Biochemist: Our target is a DUF3368 domain-containing protein from the bacterial phylum Chloroflexota, and the stretch we have may be one domain of it. Its sequence is: MNAPVFVSNSSPIIGFERLNALDLLQQLTTTLHVPEAVRREVFGARSAPDWIIVRSISQPLSSLSLSPRLGAGEREAIALALELQPRYLLLDDLAARRAAQSLNITVIGTVGLLILARQKELVDALKPYLDSLLALDFRISKTVYQLALRQVGEELN
The binder is a nanobody of 122 residues, and we start from this sequence: QVQLQESGGGLVQAGGSLRLSCAASGRTFSIAIMGWFRQAPGKEREFVAAVHWVGGKTYNADSVKGRFTISRDNAKNTVSLQMNSLKPEDTAVYYCAASTRHRARPEYFAYWGQGTQVTVSS

Predicted complex (target, then binder):
């Protein structure tokens, strides 16, 4: 059996980086596959960590009939996920998530990854990470926030 | 790849106070938890206090609870240990430590400073 494959868009990587928690993302995924557009968006001229693998897309993006409103990173991440059939495609944007799901791709967002980290006991509590994301202007609705905390037994009310 | 440097140790009378500081440098973006350990002569190194980088939750050993307060300054990549009501049994070398793991477990601290001596006289 092969290890599970993970593919990511930019937003989840940026979120974990701003939390100073890229090592946590590595623990959740072991290796993470990204298209060229995502590497450029996240790292620019910096080197990506060696556990983040840059992959080329073999089929034309135009053949996928994806919305032009999706960014280049999102379109390439969806295309890469179709080729690699990952355990998860890491996506945060609602439109991108819906597009991927319509193509039978299993998605997870930054909040979902943090829930998983708590469930795997990789962190002591979920709430501090959610609160830090909010302080960094990461968009989390009140409903998503409350459901996430409830799912790990840290609900406020 | 993470370097830690302690400061603030010294000699103090019982009942007094000291503030230790620890500055992190190098790959500080990977630090998830920082803390303090101490080792008295002839004893094993023991946990004193730790703080999560995200959210700031703190932990204190029972022997120092209520007397020592750990705090962090994310902008300066530093942690401090305010030590009040010092006792002669607090005499030890105090080590700053860091972990890249996001759970507070003593065995996860992989990076260590050189230590700073704290001596509490009667």
């Amino acid at each position: 059996m092969n290890a599970p494959v993970f593919v990511s868009n930019s937003s989840p990587i940026i979120g974990f980086e701003r939390l100073n928690a890229l090592d946590l993302l590595q623990q959740l995924t072991t290796t993470l596959h990204v298209p060229e557009a995502v590497r450029r968006e996240v790292f620019g001229a910096r080197s990506a960590p060696d556990w983040i693998i840059v992959r080329s897309i073999s089929q034309p993006l135009s053949s996928l009939s994806l919305s032009p409103r999706l960014g280049a990173g999102e379109r390439e991440a969806i295309a890469l996920a179709l080729e690699l059939q990952p355990r998860y495609l890491l996506l945060d944007d609602l439109a991108a998530r819906r597009a991927a799901q319509s193509l039978n791709i299993t998605v997870i967002g930054t909040v979902g990854l943090l829930i998983l980290a708590r469930q795997k006991e990789l962190v002591d509590a979920l709430k501090p990470y959610l609160d830090s994301l909010l302080a960094l202007d990461f968009r989390i609705s009140k409903t998503v926030y409350q459901l996430a905390l409830r799912q790990v037994g840290e609900e406020l009310n | 790849q993470v370097q830690l440097q302690e400061s603030g140790g010294g000699l103090v009378q019982a009942g007094g106070s000291l503030r230790l500081s620890c500055a992190a440098s190098g790959r500080t973006f990977s630090i998830a938890i920082m803390g303090w350990f101490r080792q008295a002569p002839g004893k094993e190194r023991e946990f004193v206090a730790a703080v999560h980088w995200v959210g700031g939750k703190t932990y204190n050993a029972d022997s120092v609870k209520g007397r020592f307060t750990i705090s962090r300054d994310n902008a300066k990549n530093t942690v401090s240990l305010q030590m009040n009501s010092l006792k002669p049994e607090d005499t030890a070398v105090y080590y700053c430590a860091a972990s890249t793991r996001h759970r507070a477990r003593p065995e996860y601290f992989a990076y260590w400073g050189q230590g700073t001596q704290v001596t509490v006289s009667s």
Where on the target does it sit?

Structural biologist: On a patch built from helices and the loops between them. One side has the target's Leu19, Asn20, Ala21, Asp23, Leu24 and Gln27; the other has its Glu121, Leu122, Val123, Asp124, Pro128, Tyr129 and Ser132. So there are greasy spots, one aromatic ring and several acids. Nothing here has been tested at the bench: the structures and the effects on binding are all a model's predictions. Residues are numbered straight along each chain, not by an antibody scheme.

Biochemist: And how does the starting nanobody hold on?

Structural biologist: In the model, mostly through CDR2 and CDR3. In CDR2, His52 and Tyr59 hydrogen-bond to the target's Asp124, and Val54 rests on its Pro128 and Tyr129. In CDR3, His102 nestles among the target's Ala21, Leu24, Val123 and Tyr129, and also hydrogen-bonds to that tyrosine. Arg103 forms salt bridges with the target's Glu121 and Asp124, while the backbone of Ala104 hydrogen-bonds to Asp124.

Biochemist: Take CDR1 first. Does Ile31→Phe strengthen the binding of the binder to the target?

Structural biologist: Yes, predicted binding gets stronger, so Phe31 joins the parent sequence. Ile31 has no lasting contact with the target, and Phe31 only grazes its Asn20. The clearer gains are next door: the binder's Arg27 now forms a salt bridge with the target's Asp23, and the backbone of Ser30 hydrogen-bonds to Asn20. Perhaps the larger ring helps settle CDR1 against the target.

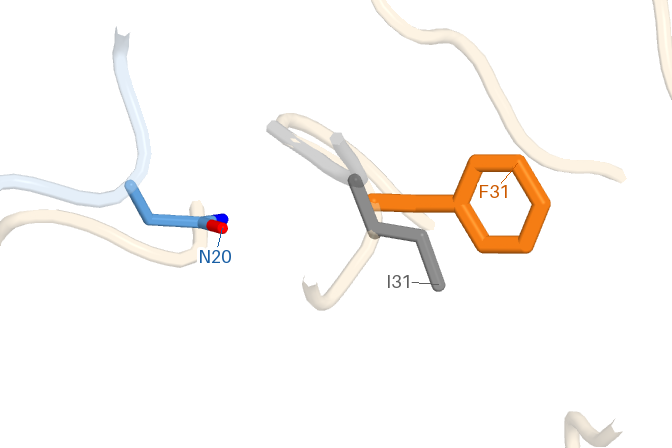
Close-up of Ile31→Phe near the target's Asn20, with the old side chain in gray, the new one in orange and the target in blue. These views use one predicted model apiece and draw its polar contacts as dashes; the text counts only contacts that most of the models share.

Biochemist: Now CDR2. How would you characterise the impact of Tyr59→Leu on the bound state?

Structural biologist: Unaltered, as far as the model can tell, and the parent sequence keeps Tyr59. In this parent the tyrosine only brushes the target's Asp124, and Leu59 loses even that. Leucine can't hydrogen-bond through its side chain, but with so light a contact there was probably little to lose.

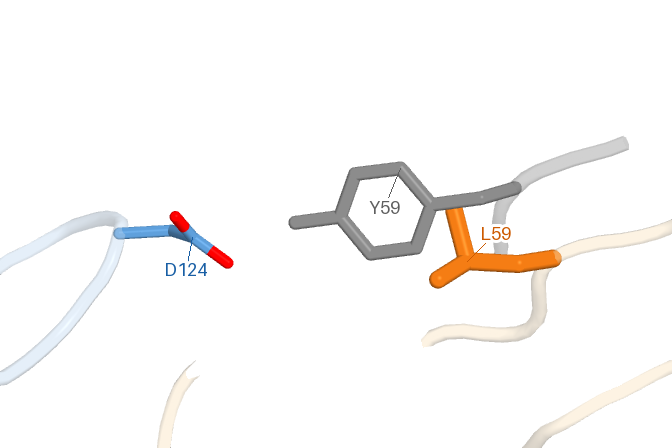
Close-up of Tyr59→Leu near the target's Asp124.

Biochemist: Up, down, or flat: binding after Arg103→Asn, in CDR3?

Structural biologist: Flat, by prediction, so Arg103 stays. That is surprising, because the arginine's salt bridges with the target's Glu121 and Asp124 disappear. Asn103 does keep the hydrogen bond to the backbone of Glu121, adds a backbone-to-backbone one with Leu122, and still lies against Leu122 and Val123. Those polar contacts may make up for the lost charge.

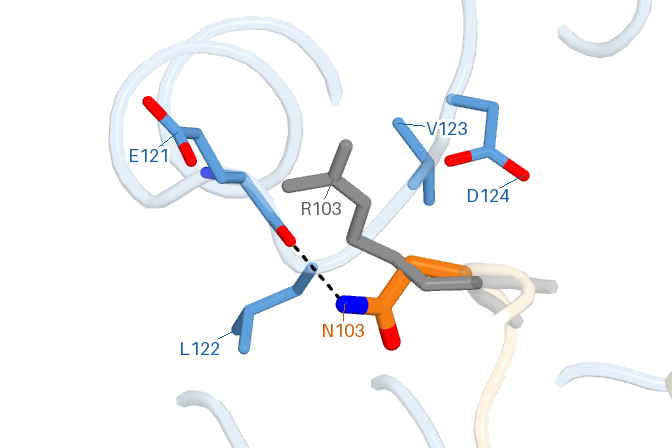
Close-up of Arg103→Asn near the target's Glu121, Leu122, Val123 and Asp124.

Biochemist: Kindly let me know what you would expect His102→Leu/Arg103→Met to do to the strength of binding, if anything.

Structural biologist: Probably weaken it, and by a lot. The parent sequence is unchanged. Before, His102 sits against the target's Ala21, Leu24 and Tyr129 and hydrogen-bonds to the tyrosine, while Arg103 pairs with the acids. Afterwards the model can't place the binder reliably, so there are no new contacts to read. Both replacements are greasy and uncharged, which probably suits this polar, acidic spot badly, but the pair can't be separated.

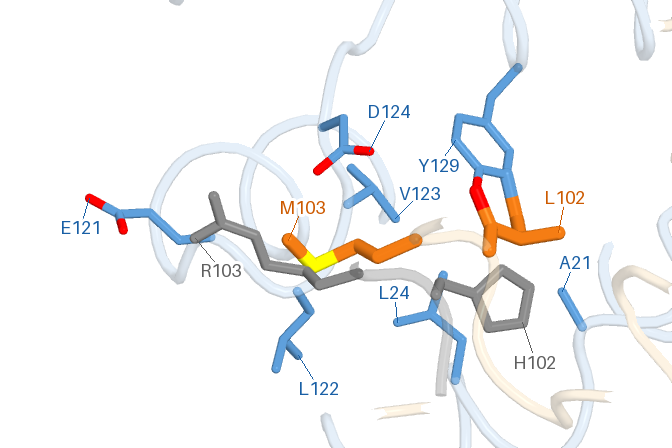
Close-up of His102→Leu/Arg103→Met near the target's Ala21, Leu24, Glu121, Leu122, Val123, Asp124 and Tyr129.

Biochemist: Does Phe29→Leu/Arg103→Leu/Arg105→Gly strengthen the binding of the binder to the target?

Structural biologist: No, it is predicted to be far weaker, and the parent sequence stands. Phe29, in CDR1, rests on the target's Glu17; Arg103 makes its usual salt bridges; Arg105 has no lasting contact. With all three replaced, the modelled pose is no longer trustworthy. Losing the charge at 103 is a plausible contributor, but no single change can be blamed.

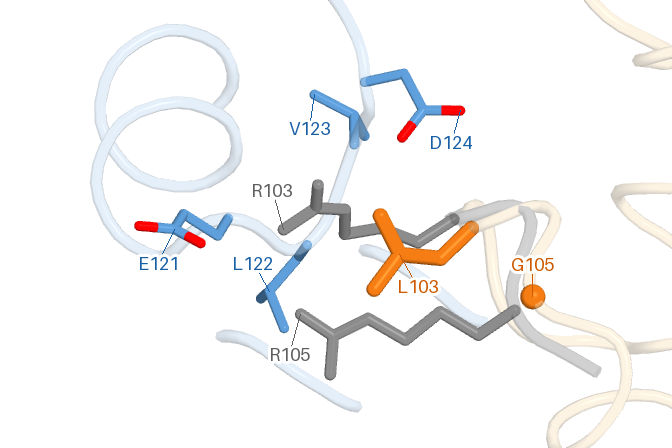
Close-up of Arg103→Leu/Arg105→Gly near the target's Glu121, Leu122, Val123 and Asp124.

Biochemist: Back to CDR1, with three neighbours at once. How would you characterise the impact of Phe29→Thr/Ser30→Arg/Phe31→Ile on the bound state?

Structural biologist: Stabilised, according to the model. The parent sequence now has Thr29, Arg30 and, once again, Ile31. Phe29 leaves the target's Glu17, and Thr29 lightly touches Asn20. Ser30 gives up its backbone hydrogen bond to Asn20, but Arg30 forms a salt bridge with Asp23, replacing the one from Arg27. Trp53 also loses its packing on Asn20. A positive charge facing an acid is the likeliest benefit, though the three changes came together.

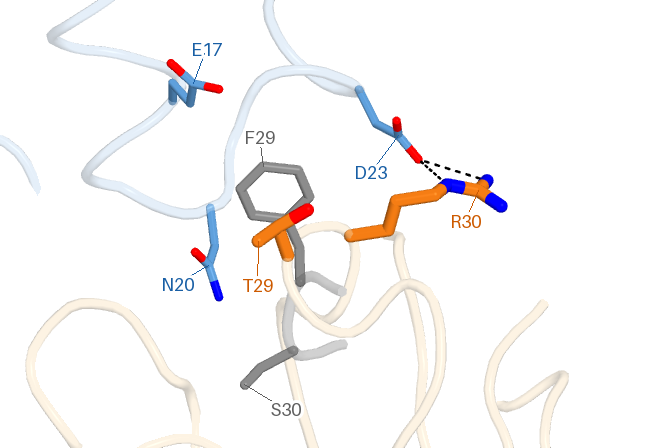
Close-up of Phe29→Thr/Ser30→Arg near the target's Glu17, Asn20 and Asp23.

Biochemist: Up, down, or flat: binding after Thr29→Ser/Arg30→Lys/Trp53→Ser?

Structural biologist: Down, the model predicts, so all three stay as they were. Ser29 touches the target's Asn20 much as Thr29 did. Lys30 keeps the positive charge but only skims Asp23, where Arg30 had a salt bridge. Ser53 loses the tryptophan's light touch on Asn20, and Arg103 no longer lies against Leu122 and Val123. The weaker hold on Asp23 may matter, but the changes aren't separated.

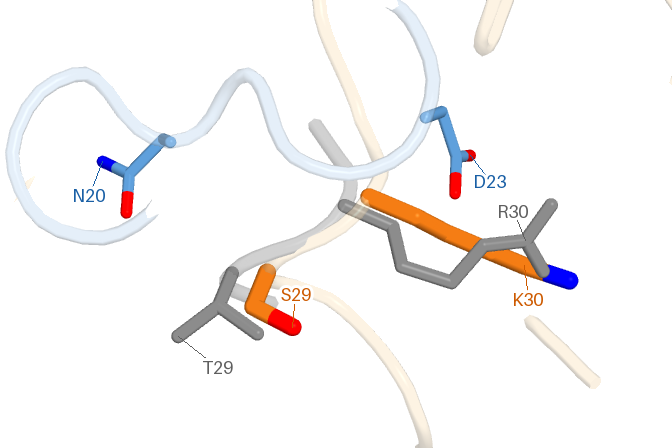
Close-up of Thr29→Ser/Arg30→Lys near the target's Asn20 and Asp23.

Biochemist: Kindly let me know what you would expect Arg30→Pro/Arg101→Tyr/Arg103→Leu to do to the strength of binding, if anything.

Structural biologist: Probably weaken it severely, so the parent sequence holds. Arg30 pairs with the target's Asp23, Arg101 in CDR3 just reaches Gln27, and Arg103 pairs with Glu121 and Asp124. The candidate removes three positive charges from a nanobody facing an acidic patch, which is a reasonable explanation. The model finds no dependable pose, so it can't say which loss matters most.

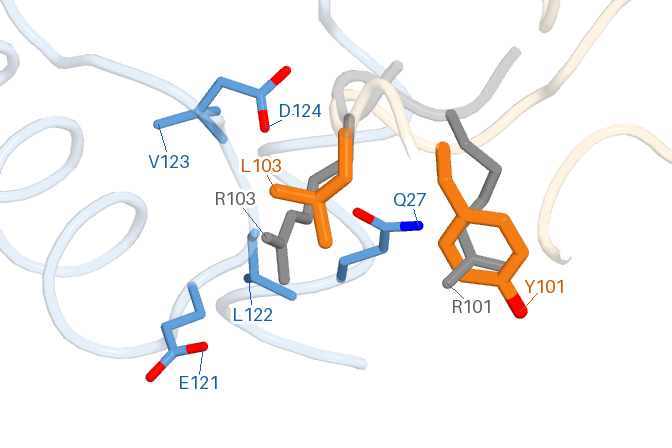
Close-up of Arg101→Tyr/Arg103→Leu near the target's Gln27, Glu121, Leu122, Val123 and Asp124.

Biochemist: Does Arg30→Val/His102→Leu strengthen the binding of the binder to the target?

Structural biologist: No, predicted binding is much weaker, and neither change is kept. Val30 can't form the arginine's salt bridge with the target's Asp23. Leu102 is greasy enough for Ala21, but its side chain can't hydrogen-bond to Tyr129 as His102 does. Either loss could hurt. The modelled complex is too uncertain to show what replaces them.

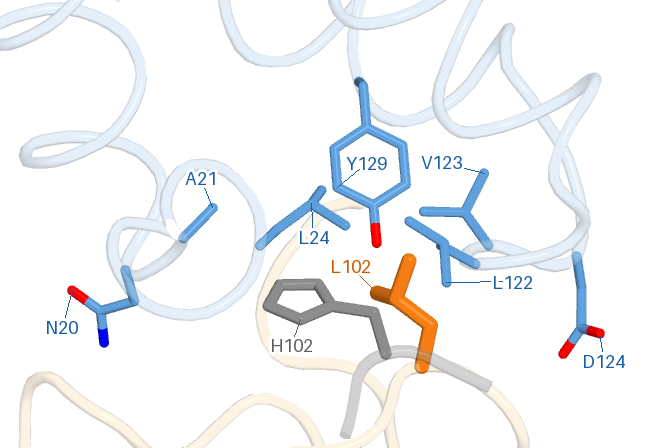
Close-up of His102→Leu, laid onto the earlier design's pose, near the target's Asn20, Ala21, Leu24, Leu122, Val123, Asp124 and Tyr129.

Biochemist: Keep the leucine but use a small polar residue at 30. How would you characterise the impact of Arg30→Ser/His102→Leu on the bound state?

Structural biologist: Strongly destabilised, in the model's view, and the parent sequence is untouched. Ser30 is polar but uncharged, so the salt bridge with the target's Asp23 is again out of reach, and Leu102 again lacks the histidine's hydrogen-bonding side chain. Once more there is no reliable pose, and the two effects remain entangled.

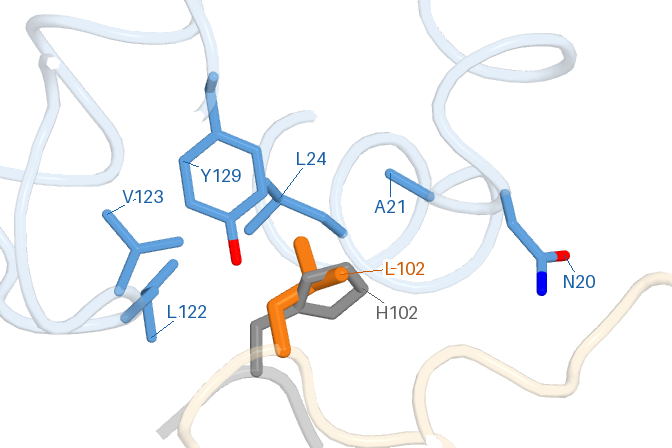
Close-up of His102→Leu near the target's Asn20, Ala21, Leu24, Leu122, Val123 and Tyr129.

Biochemist: Up, down, or flat: binding after Thr28→Gly/Gly55→Ser/Tyr59→Leu?

Structural biologist: Down, and steeply, by prediction, so none of the three is adopted. All three positions make only light contact: Thr28 with the target's Asn20, Gly55 with Pro128 and Ser132, and Tyr59 with Asp124. Those contacts don't explain so large a drop. Tyr59→Leu alone made no difference in an earlier parent, which hints at the other two changes or at the combination, but doesn't prove it.

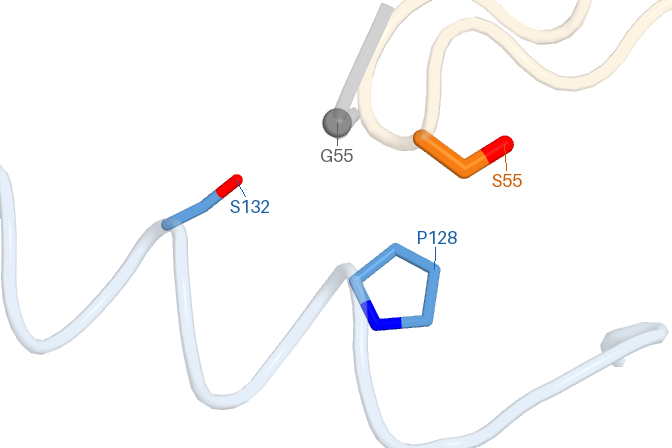
Close-up of Gly55→Ser near the target's Pro128 and Ser132.

Biochemist: Then a single change in CDR1. Kindly let me know what you would expect Thr28→Glu to do to the strength of binding, if anything.

Structural biologist: Probably weaken it greatly, so Thr28 stays. The threonine merely touches the target's Asn20, and Glu28 makes no lasting contact at all. The lost touch is too small to account for the result. More likely, a new negative charge is unwelcome beside a surface that already carries acids such as Asp23. Here the effect belongs to one change.

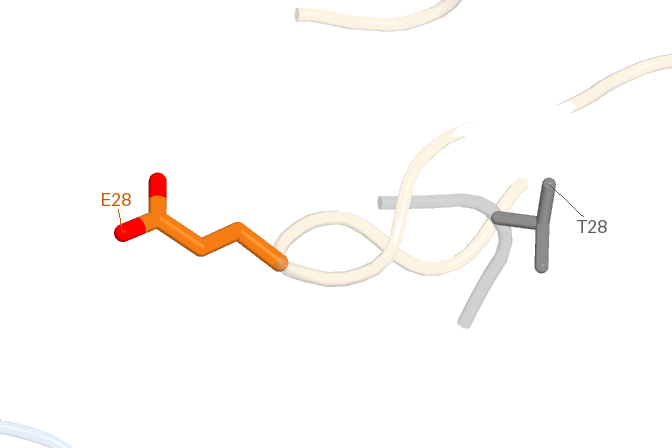
Close-up of Thr28→Glu, with the old binder laid onto the new pose and no target residue close enough to be drawn.

Biochemist: Does Thr29→Ala/Thr100→Tyr strengthen the binding of the binder to the target?

Structural biologist: No, the model expects weaker binding, and the parent sequence keeps both threonines. Ala29 still grazes the target's Asn20, and Tyr100, in CDR3, still grazes Asp23, just as the threonines did. The contacts therefore don't explain the loss, nor do they show which change causes it.

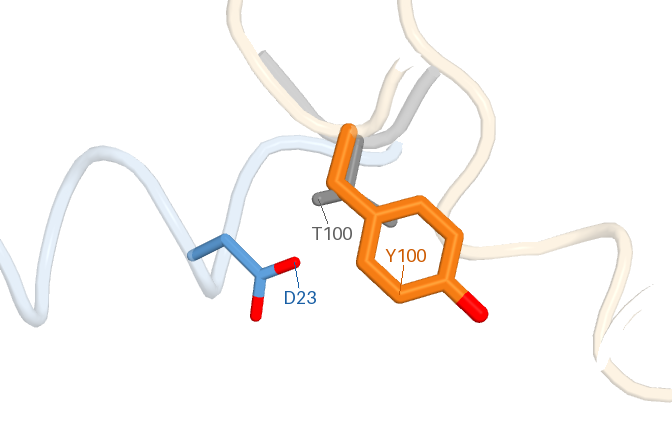
Close-up of Thr100→Tyr near the target's Asp23.

Biochemist: How would you characterise the impact of Thr29→Phe/Ile31→Thr/Ala110→Asp on the bound state?

Structural biologist: Heavily destabilised, by prediction, so the parent sequence carries on. Thr29 and Ile31 each lightly touch the target's Asn20, while Ala110, in CDR3, has no lasting contact. The model loses confidence in the pose, and such slight contacts can't tell us why. An added acid could be unfavourable near this target, but that is only a possibility within a triple change.

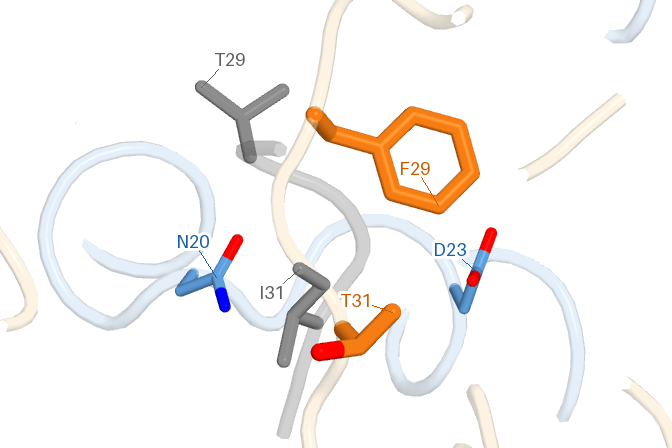
Close-up of Thr29→Phe/Ile31→Thr near the target's Asn20 and Asp23.

Biochemist: Up, down, or flat: binding after Thr29→Lys/Val54→Ile?

Structural biologist: Up, the model predicts, and both changes enter the parent sequence. Lys29 lies properly against the target's Asn20, which Thr29 only touched. Ile54 keeps the valine's place on Pro128 and Tyr129 and is slightly larger, still a good match for a greasy spot. Arg103 stops packing on Leu122 and Val123, yet the prediction improves. The fuller contact at Asn20 is a likely help, but the pair isn't separated.

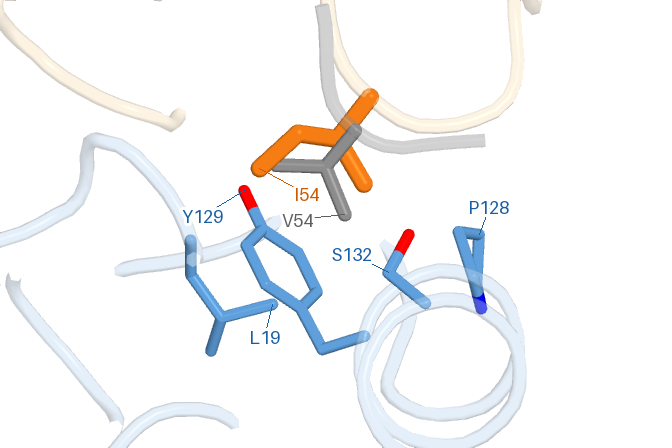
Close-up of Val54→Ile near the target's Leu19, Pro128, Tyr129 and Ser132.

Biochemist: Kindly let me know what you would expect His102→Ile/Arg103→His/Ile54→Asn to do to the strength of binding, if anything.

Structural biologist: Probably weaken it drastically, so the parent sequence is kept. Asn54 puts a polar group where Ile54 rests on the target's Pro128 and Tyr129. Ile102 can't make the histidine's hydrogen bond to Tyr129, and His103 is a poorer partner than arginine for Glu121 and Asp124. Each swap looks mismatched to its surroundings, but with no dependable pose the damage can't be shared out.

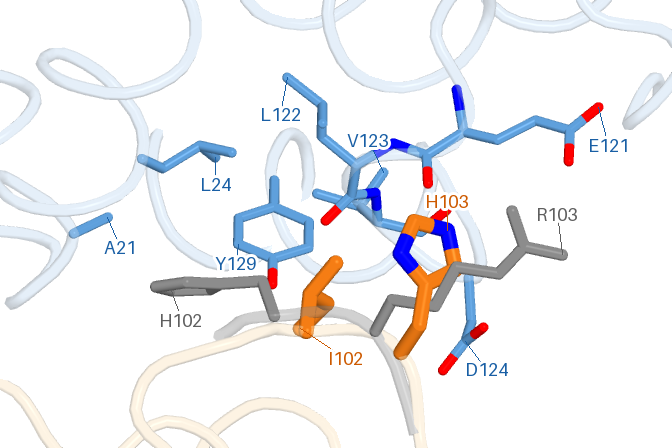
Close-up of His102→Ile/Arg103→His, laid onto the earlier design's pose, near the target's Ala21, Leu24, Glu121, Leu122, Val123, Asp124 and Tyr129.

Biochemist: Does Lys29→Asp/Arg30→Leu strengthen the binding of the binder to the target?

Structural biologist: No, predicted binding falls sharply, and Lys29 and Arg30 remain. Asp29 only skims the target's Asn20, and Leu30 has no lasting contact, so the salt bridge with Asp23 is gone. His102 also loses its packing on Leu24. Arg103 regains Leu122 and Val123, which evidently isn't enough. Swapping two positive charges for one negative beside an acid probably explains much of this.

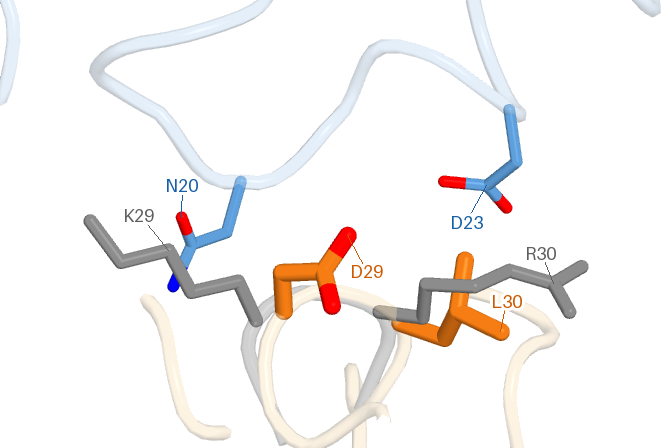
Close-up of Lys29→Asp/Arg30→Leu near the target's Asn20 and Asp23.

Biochemist: How would you characterise the impact of His102→Asp, on its own, on the bound state?

Structural biologist: Destabilised, the model says, so His102 stays. Asp102 still hydrogen-bonds to the target's Tyr129 and gains a backbone-to-backbone hydrogen bond with Asp124. But it rests only on Val123, giving up Ala21, Leu24 and the face of Tyr129. Arg103 picks up Leu122 and Val123 without rescuing the result. The smaller, negatively charged side chain probably fills this pocket less well.

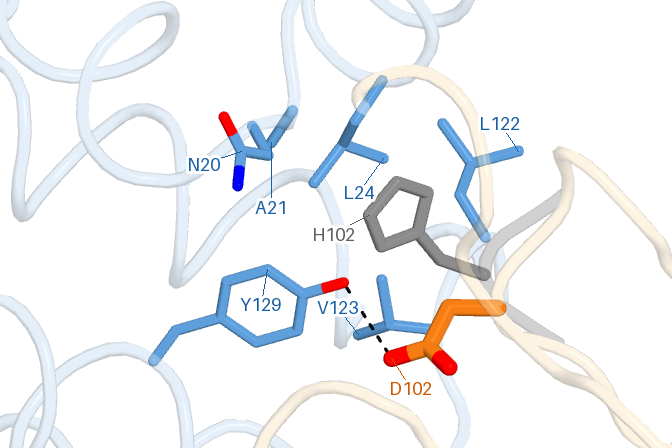
Close-up of His102→Asp near the target's Asn20, Ala21, Leu24, Leu122, Val123 and Tyr129.

Biochemist: So which sequence does the model rate highest?

Structural biologist: The parent sequence as it now stands. It differs from the start by Phe29→Lys, Ser30→Arg and Val54→Ile, and it is predicted to bind far more strongly, with a confidently modelled interface: QVQLQESGGGLVQAGGSLRLSCAASGRTKRIAIMGWFRQAPGKEREFVAAVHWIGGKTYNADSVKGRFTISRDNAKNTVSLQMNSLKPEDTAVYYCAASTRHRARPEYFAYWGQGTQVTVSS

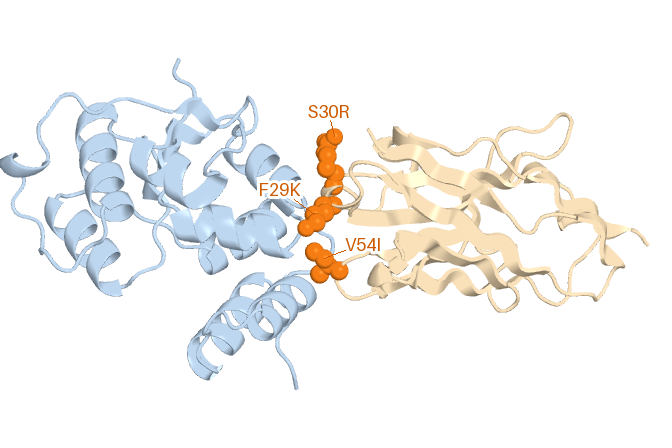
The whole final complex, with the target in pale blue, the binder in pale orange and the side chains that differ from the start shown as orange spheres.

Biochemist: What does this target want from a binder, then?

Structural biologist: The predictions favor positive charge in CDR1. Arg30 faces the target's Asp23, and every candidate that replaced it did worse, even with lysine, though always alongside other changes. Lys29 suits Asn20, but it arrived together with Ile54. Position 28 should stay free of acid, the clearest single-change warning we have.

In CDR2, position 54 wants a greasy, branched side chain against Pro128 and Tyr129. His52 holds Asp124 throughout and was never varied. Tyr59 seems to tolerate leucine, at least in the early parent.

In CDR3, His102 looks hardest to replace: it combines packing with a hydrogen bond to Tyr129. Aspartate alone weakens predicted binding, and leucine or isoleucine appeared only in candidates that fared much worse. At 103, arginine suits the acids Glu121 and Asp124 and asparagine does about as well, whereas greasy replacements appeared only in failing combinations.

So what the predictions favor is positive charge towards the acids, a greasy residue at 54 and histidine at 102. They advise against adding acids at 28 or 102, and against judging a candidate by one contact: Arg103 gains or loses its packing on Leu122 and Val123 without tracking the outcome.